# Replacements in a nanobody against an MPN domain-containing protein

The target is an MPN domain-containing protein from Bacteroidota.

Target sequence: MVSRGGLTATLVDVRMILKKALELSATGMIISHNHPSGKLQPSSGDKQVTKKIKEAAKVMDIMVLDHIIIAGTSYFSFADEGLM

Starting nanobody (VHH), numbered sequentially along the chain: DVQLVESGGGLVQPGGSLRLSCAASGFTINDYDMGWFRQAPGKEREFIGAILPGVDFTYYAVSEKGRFTISRDNSKNTLYLQMNSLRPEDTAVYYCAAADGFVILLIGPGYFEYWGQGTLVTVSS

Co-folded model of the target and the binder:
């Protein structure tokens, strides 16, 4: 199980994410997490983890399709903002 | 007891539209990853799209090319699939599915934990 929350506040190993994707024979994934602060802008840590997961998944032919930051009922989409 | 019940399927002519409903009980759909799949005879279950818990972010499989729209009505605890410009190739049993919310939505039927019984859509002249 991966966690909800800011990536800097929760330890999530890229290996564990990819292990889950392989076990379920997934071809793609969408990453999401909350900013309890209510701020939608991605942190530098969010951007770095997104890049790391995307690169690692690509080697295994698994697409990281988007990263969604959630604050309340609002969201920020990395793909919509050209950050994927 | 978790239950998903699809409805709204039927016979429709090519070019027509249908709206499918998926009524959920035993859980709150806004807390779950909710998805739609379909299965044509003799084929594997195919992912159509999903909506994330708590927000109106939706993702669609590229093969749908903007013809399908997923929405939900939290007051009715119901998920919808609006299908436009239907083609004979869209003939299938359509399934609603739910996965207990994770940080990561995985694209594949193995990710989804709860399934409805399906509703048949037939596109034929």
């Amino acid at each position: 199980m991966v966690s909800r929350g800011g990536l800097t506040a929760t330890l999530v190993d890229v290996r564990m994410i990819l292990k889950k994707a392989l076990e379920l024979s997934a071809t793609g994934m969408i990453i999401s997490h909350n900013h309890p602060s209510g701020k939608l802008q991605p942190s530098s840590g969010d951007k770095q983890v997104t890049k790391k997961i995307k690169e690692a998944a690509k080697v295994m032919d698994i697409m990281v399709l988007d990263h969604i930051i959630i604050a309340g009922t609002s969201y920020f989409s990395f793909a919509d903002e050209g950050l994927m | 007891d978790v239950q998903l019940v699809e409805s709204g399927g039927g016979l429709v002519q090519p070019g027509g539209s249908l709206r499918l409903s998926c009524a959920a009980s035993g859980f709150t759909i806004n807390d779950y990853d909710m998805g739609w799949f379909r299965q044509a005879p003799g084929k594997e279950r195919e992912f159509i799209g999903a909506i994330l818990p708590g927000v109106d972010f939706t993702y669609y499989a590229v093969s749908e090319k903007g013809r399908f729209t997923i929405s939900r009505d939290n007051s009715k605890n119901t998920l919808y699939l609006q299908m436009n410009s239907l083609r004979p190739e869209d003939t299938a049993v359509y399934y609603c599915a739910a996965a207990d919310g994770f940080v990561i939505l995985l694209i594949g039927p193995g990710y989804f934990e709860y399934w409805g019984q399906g509703t048949l859509v037939t596109v034929s002249s």

All structures and binding effects described here are computed predictions, and none has been measured.

The first mutant combines V55L and Y59E in the nanobody's CDR2, where V55 rests on target I70, T73 and Y75, and Y59 on target I30 and L65. It is predicted to bind far more weakly than the parent sequence, meaning the best design so far, and is dropped. No reliable bound structure emerges, so contacts cannot explain the loss.

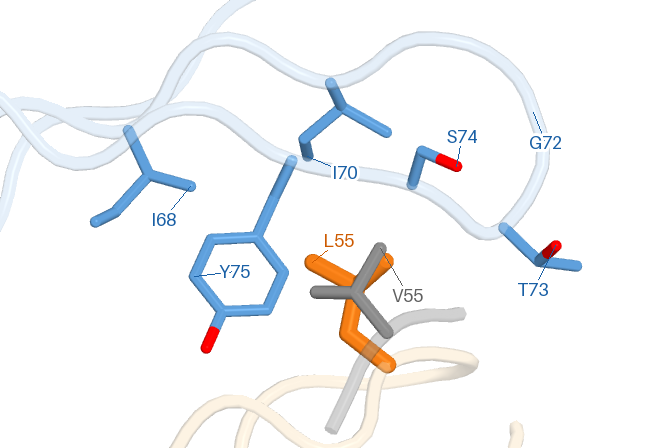
V55L near target I70, T73 and Y75, with the old side chain in gray, the new one in orange and target residues in blue. Only one of the repeated predictions is pictured each time, with dashes for its possible hydrogen bonds; some don't hold up in repeat predictions, and the text doesn't count them.

I104V shortens a CDR3 side chain that touches target I17 and M29. The mutant is predicted to bind more tightly and becomes the parent sequence. Valine keeps those contacts and adds target I31, which suggests that the smaller residue settles better into this hydrophobic patch.

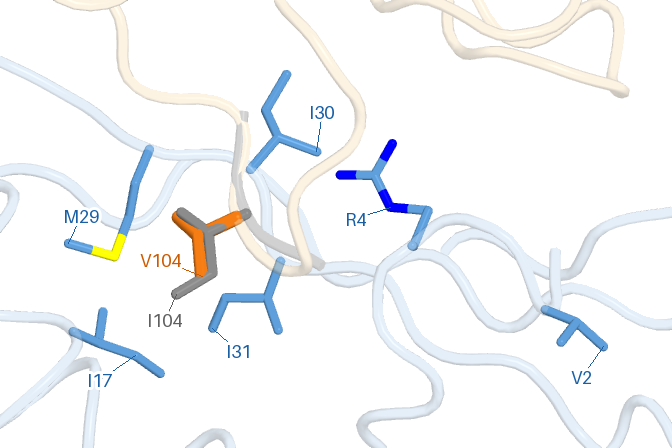
I104V beside target I17, M29 and I31.

F102G and V103F change neighboring CDR3 residues. The backbone of F102 hydrogen-bonds to target R4, while V103 touches target L7 and bonds through its backbone to S32. Together they yield a nanobody predicted to bind more tightly, and both are carried forward. The G102 backbone now bonds to target S32, and F103 keeps the backbone pairing with S32 while contacting target I17, I31, H33 and I53. Glycine may give the loop the freedom to seat the ring, though the two effects cannot be separated here.

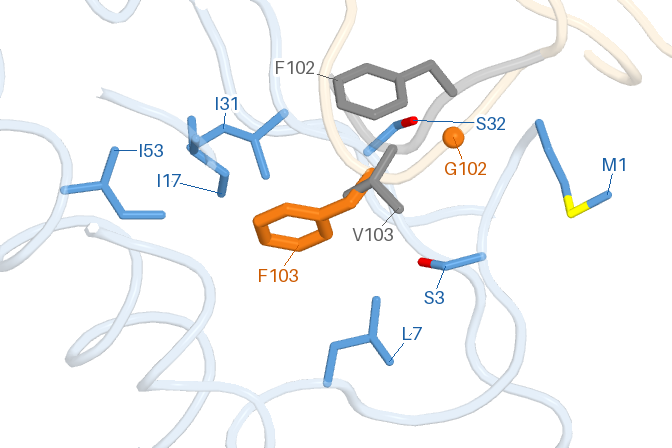
F102G and V103F with target I17, I31, S32 and I53.

F103T and L105F come next. F103 lies against target I17, I31, H33 and I53, and L105 pairs its backbone with that of target I30. This mutant is predicted to bind more weakly, so the parent sequence stands. T103 retains the backbone bond to target S32 but otherwise touches only S3, while F105 adds packing against target I30. Lost hydrophobic contact at 103 is a possible cause, but either replacement could be responsible.

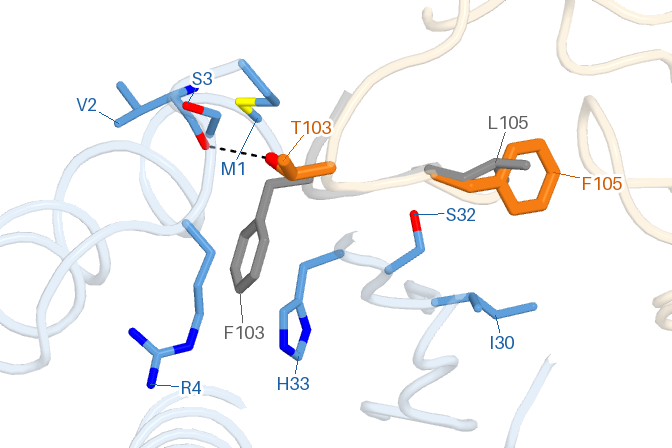
F103T and L105F with target S3, I30 and S32.

G102L puts a side chain on the glycine whose backbone bonds to target S32. The resulting nanobody is predicted to bind more weakly and is set aside. Leucine finds no lasting contact, and binder F103 loses target I31 and I53. This supports the idea that a small, flexible residue at 102 helps position the adjacent ring.

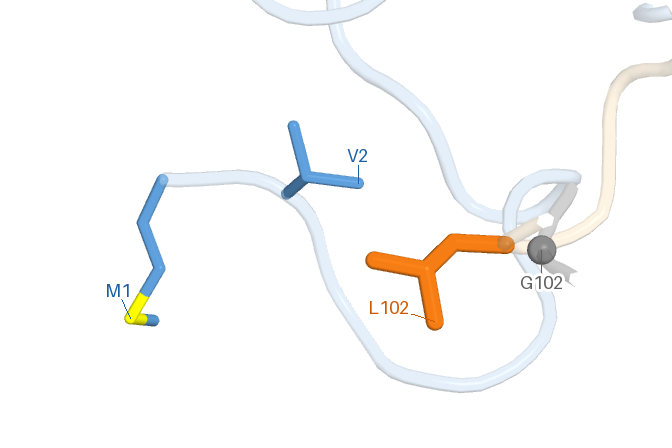
G102L near target M1 and V2.

I107L alters a CDR3 residue that pairs its backbone with target G28 and sits against G28 and L65. With leucine, the nanobody is predicted to bind more weakly, and isoleucine stays. The same contacts persist, so they do not explain the difference. Branching next to the backbone may suit this strand-like stretch better.

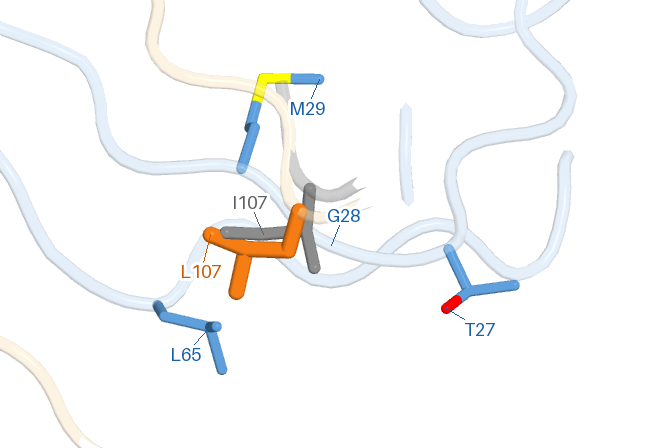
I107L beside target G28 and L65.

V55I is paired with F103S. In the parent sequence, V55 touches target I70, T73 and Y75, and F103 touches target I17, I31, H33 and I53. Predicted binding is about the same, and neither replacement is adopted. I55 keeps valine's partners, whereas S103 holds only the backbone bond to target S32. The contacts do not explain why the mutant holds up: isoleucine may compensate, or the ring may matter less than its packing suggests.

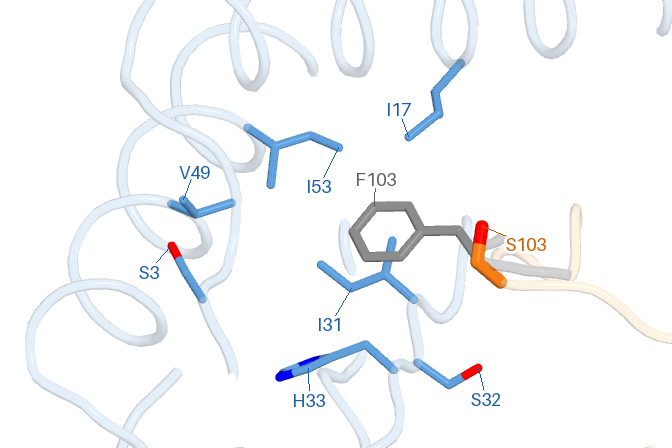
F103S with target I17, I31, S32, H33 and I53.

G108S replaces a CDR3 glycine that has no consistent contact with the target. This mutant is predicted to bind more tightly and takes over as the parent sequence. Serine hydrogen-bonds to the backbone of target L24 and nestles against L24 and A26, while binder F103 gains target V12. A small hydroxyl side chain probably anchors the loop where the target helix ends.

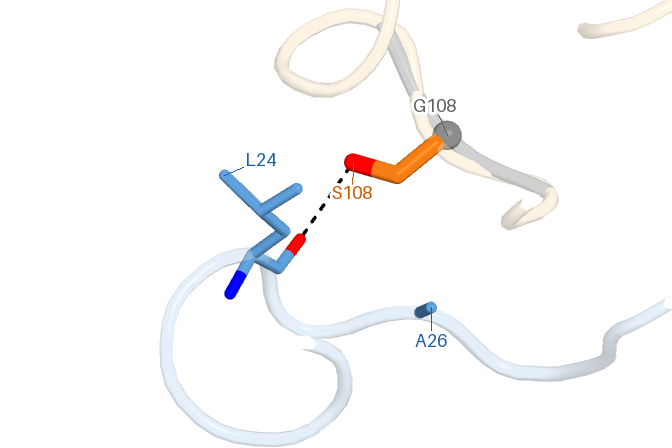
G108S next to target L24 and A26.

I107P replaces the isoleucine that bonds to the backbone of target G28 and touches target L65. The mutant is predicted to bind far more weakly and is discarded. Proline still touches G28, but lacks an amide hydrogen to donate, and the backbone bond disappears along with the L65 contact. Binder S108 also loses its packing on target L24 and A26, so the disruption appears to spread along the loop.

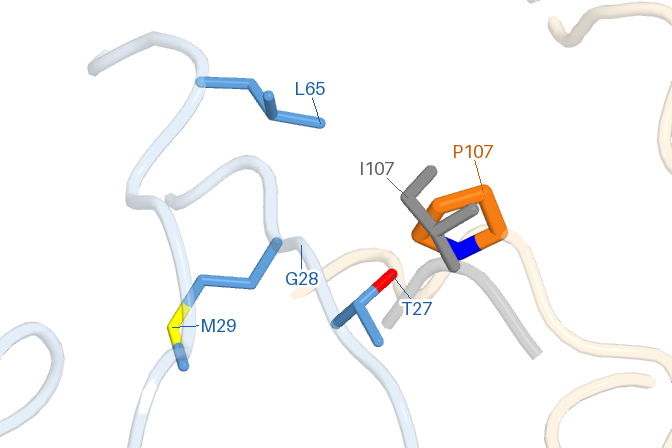
I107P with target T27, G28, M29 and L65.

I107E puts a carboxylate in place of the same isoleucine, beside target G28 and L65. Here too the nanobody is predicted to bind much more weakly, and the parent sequence is kept. The backbone bond survives, but the L65 contact goes, and binder F57 loses target I30 and D66. Backbone pairing alone seems insufficient, and a charge is probably poorly accommodated by this nonpolar surface.

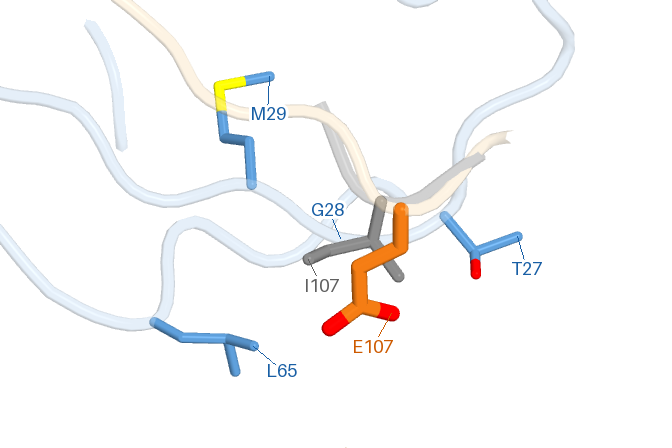
I107E near target G28 and L65.

V55F enlarges the CDR2 residue that rests on target I70, T73 and Y75. The mutant, predicted to bind more weakly, is not retained. Phenylalanine touches I70 and T73 but misses Y75. Binder L52 also loses target I68, and binder F57 loses target I30 and D66, suggesting that the bulky ring displaces its CDR2 neighbors.

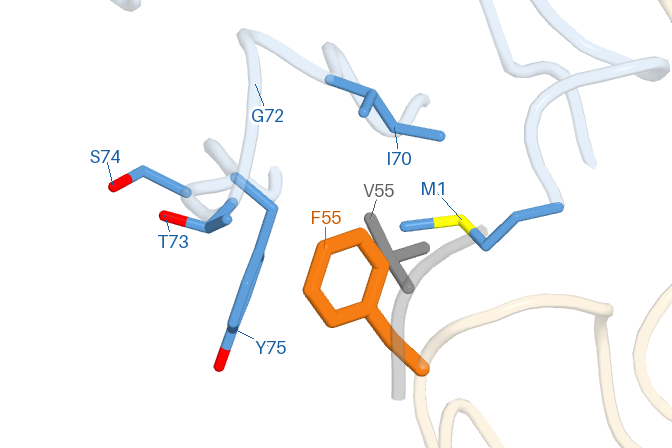
V55F with target I70, T73 and Y75.

V55L is combined with F103I. V55 contacts target I70, T73 and Y75, while F103 now lies among target V2, V12, I17, I31, S32, H33 and I53. The double mutant is predicted to bind more weakly, leaving the parent sequence unchanged. L55 keeps valine's contacts, but I103 retains only target I17 and the S32 backbone bond. Binder L52 and V104 lose target I68 and I17, respectively, so looser packing in either loop could account for the result.

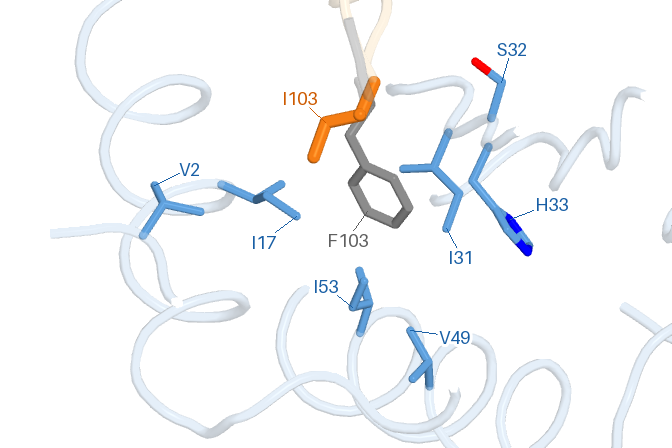
F103I among target I17, I31, S32, H33 and I53.

V104Y introduces a large aromatic residue where valine meets target V2, I17, M29 and I31. Valine stays, because the mutant is predicted to bind more weakly. Tyrosine keeps only I17 and I31, while binder F103 loses target V12 and H33, and binder L106 loses target A26. The ring is probably too large to fit without shifting the loop.

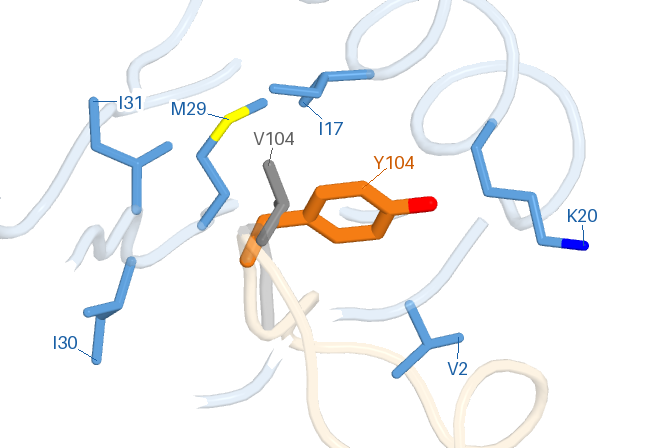
V104Y with target V2, I17, M29 and I31.

V55N and S108V change both loops. V55 sits on target I70, T73 and Y75, and S108 bonds to the target L24 backbone while touching L24 and A26. This combination is predicted to bind far more weakly and is dropped. N55 retains only T73, V108 retains only A26, and binder I107 loses target L65. Reduced hydrophobic packing at 55 and the missing hydroxyl at 108 may both contribute.

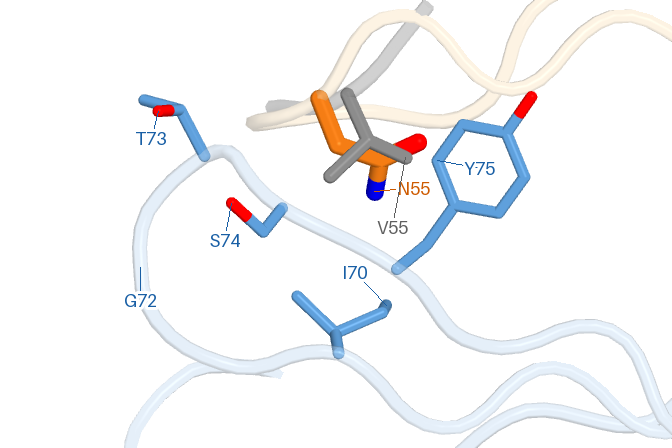
V55N near target I70, T73 and Y75.

V55S and Y59R replace the valine on target I70, T73 and Y75 and the tyrosine on target I30 and L65. The nanobody is predicted to bind much more weakly, and neither replacement is kept. Arginine preserves tyrosine's contacts and forms salt bridges with target D66 and D80, but serine only grazes I70, and binder F57 loses target I30. The new charge pairs apparently cannot offset the lost packing, although arginine may carry a cost of its own.

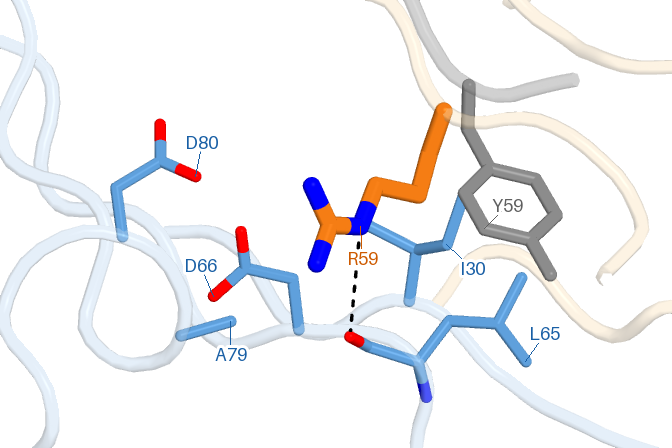
Y59R with target I30, L65, D66 and D80.

V104L lengthens the side chain that contacts target V2, I17, M29 and I31. Compared with the parent sequence, which remains in place, the mutant is predicted to bind more weakly. Leucine touches only I17 and M29, although binder L105 and Y111 gain packing on target I30 and L24, respectively. With isoleucine and tyrosine also faring worse, the site seems best sized for valine.

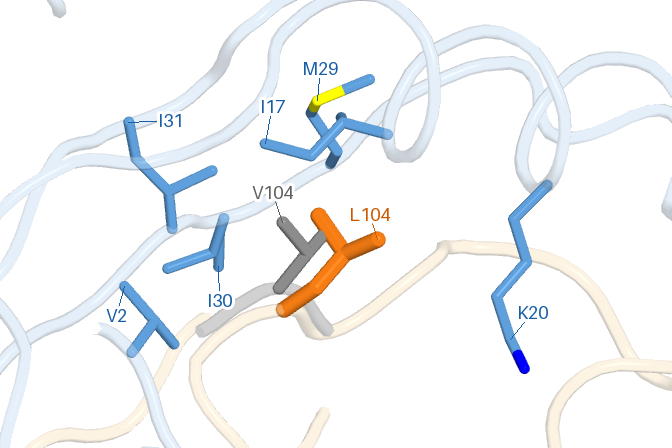
V104L beside target V2, I17, M29 and I31.

F57Y and Y59K alter the CDR2 aromatics that cover target I30, D66, I68 and Y75 (F57) and target I30 and L65 (Y59). The mutant is predicted to bind about as tightly as the parent sequence, which is retained. Both new residues keep the old contacts, and Y57 adds a hydrogen bond to target D66. That bond may merely repay the cost of shedding water, while lysine's aliphatic stem may stand in for the tyrosine ring.

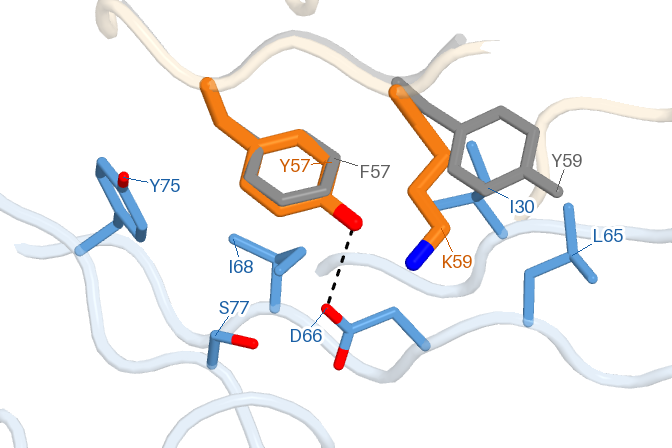
F57Y and Y59K with target I30, L65, D66, I68 and Y75.

I107F places a ring where isoleucine touches target G28 and L65. This mutant is predicted to bind more weakly and is not carried forward. Phenylalanine keeps those contacts and the G28 backbone bond, and adds target M29 and I30, so the contacts do not account for the loss. As with leucine, side-chain shape may be what matters.

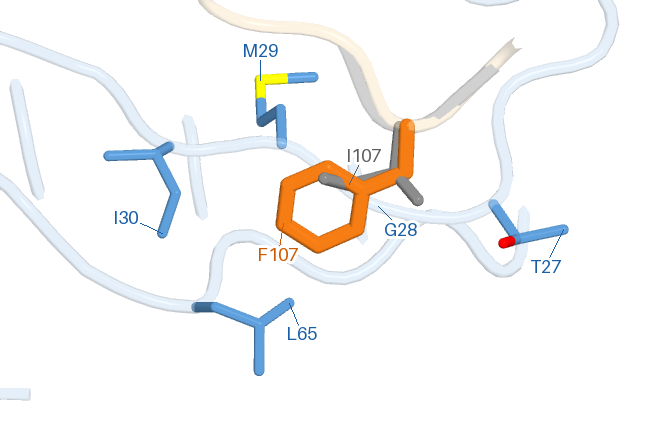
I107F with target G28, M29, I30 and L65.

The best design overall carries F102G, V103F, I104V and G108S, all in CDR3. It is predicted to bind far more tightly than the starting nanobody, and its interface is modelled with confidence.

Final sequence: DVQLVESGGGLVQPGGSLRLSCAASGFTINDYDMGWFRQAPGKEREFIGAILPGVDFTYYAVSEKGRFTISRDNSKNTLYLQMNSLRPEDTAVYYCAAADGGFVLLISPGYFEYWGQGTLVTVSS

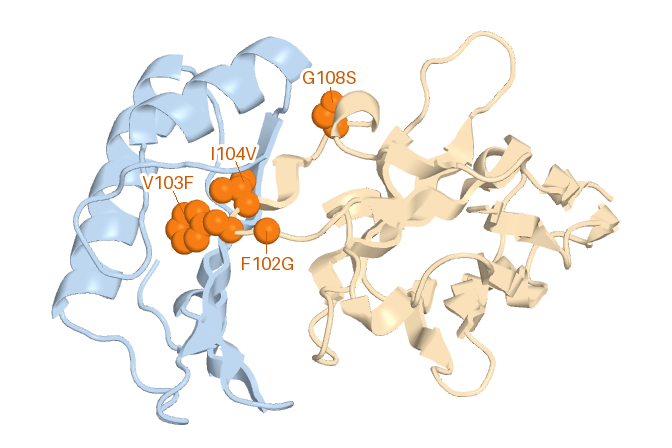
The whole final complex, with the target in pale blue, the nanobody in pale orange and the side chains that differ from the start as orange spheres.

Against this target, the predictions favor a CDR3 that runs alongside a target strand, with the backbones of binder residues 103, 105 and 107 bonded to target S32, I30 and G28. Hydrophobic side chains accompany this pairing: compact valine at 104, isoleucine at 107, and L106, never varied, against target K20, A21, A26 and M29. Glycine at 102 with phenylalanine at 103 is favored as a pair, though the ring's own share is uncertain. At 108, the preference is for serine, which can bond to the target L24 backbone.

In CDR2, the predictions favor a β-branched hydrophobic residue at 55, valine or possibly isoleucine, against target I70, T73 and Y75. Binder L52, F57 and Y59 cover the surface around target I30, L65 and I68, and tyrosine at 57 with lysine at 59 is tolerated. The predictions argue against leucine at 102, residues larger than valine at 104, and a bulky ring at 55. Polar residues at 55 also look unfavorable, although they appear only in double mutants. Every replacement tried at 107 weakens predicted binding, with proline and glutamate the ones most to avoid.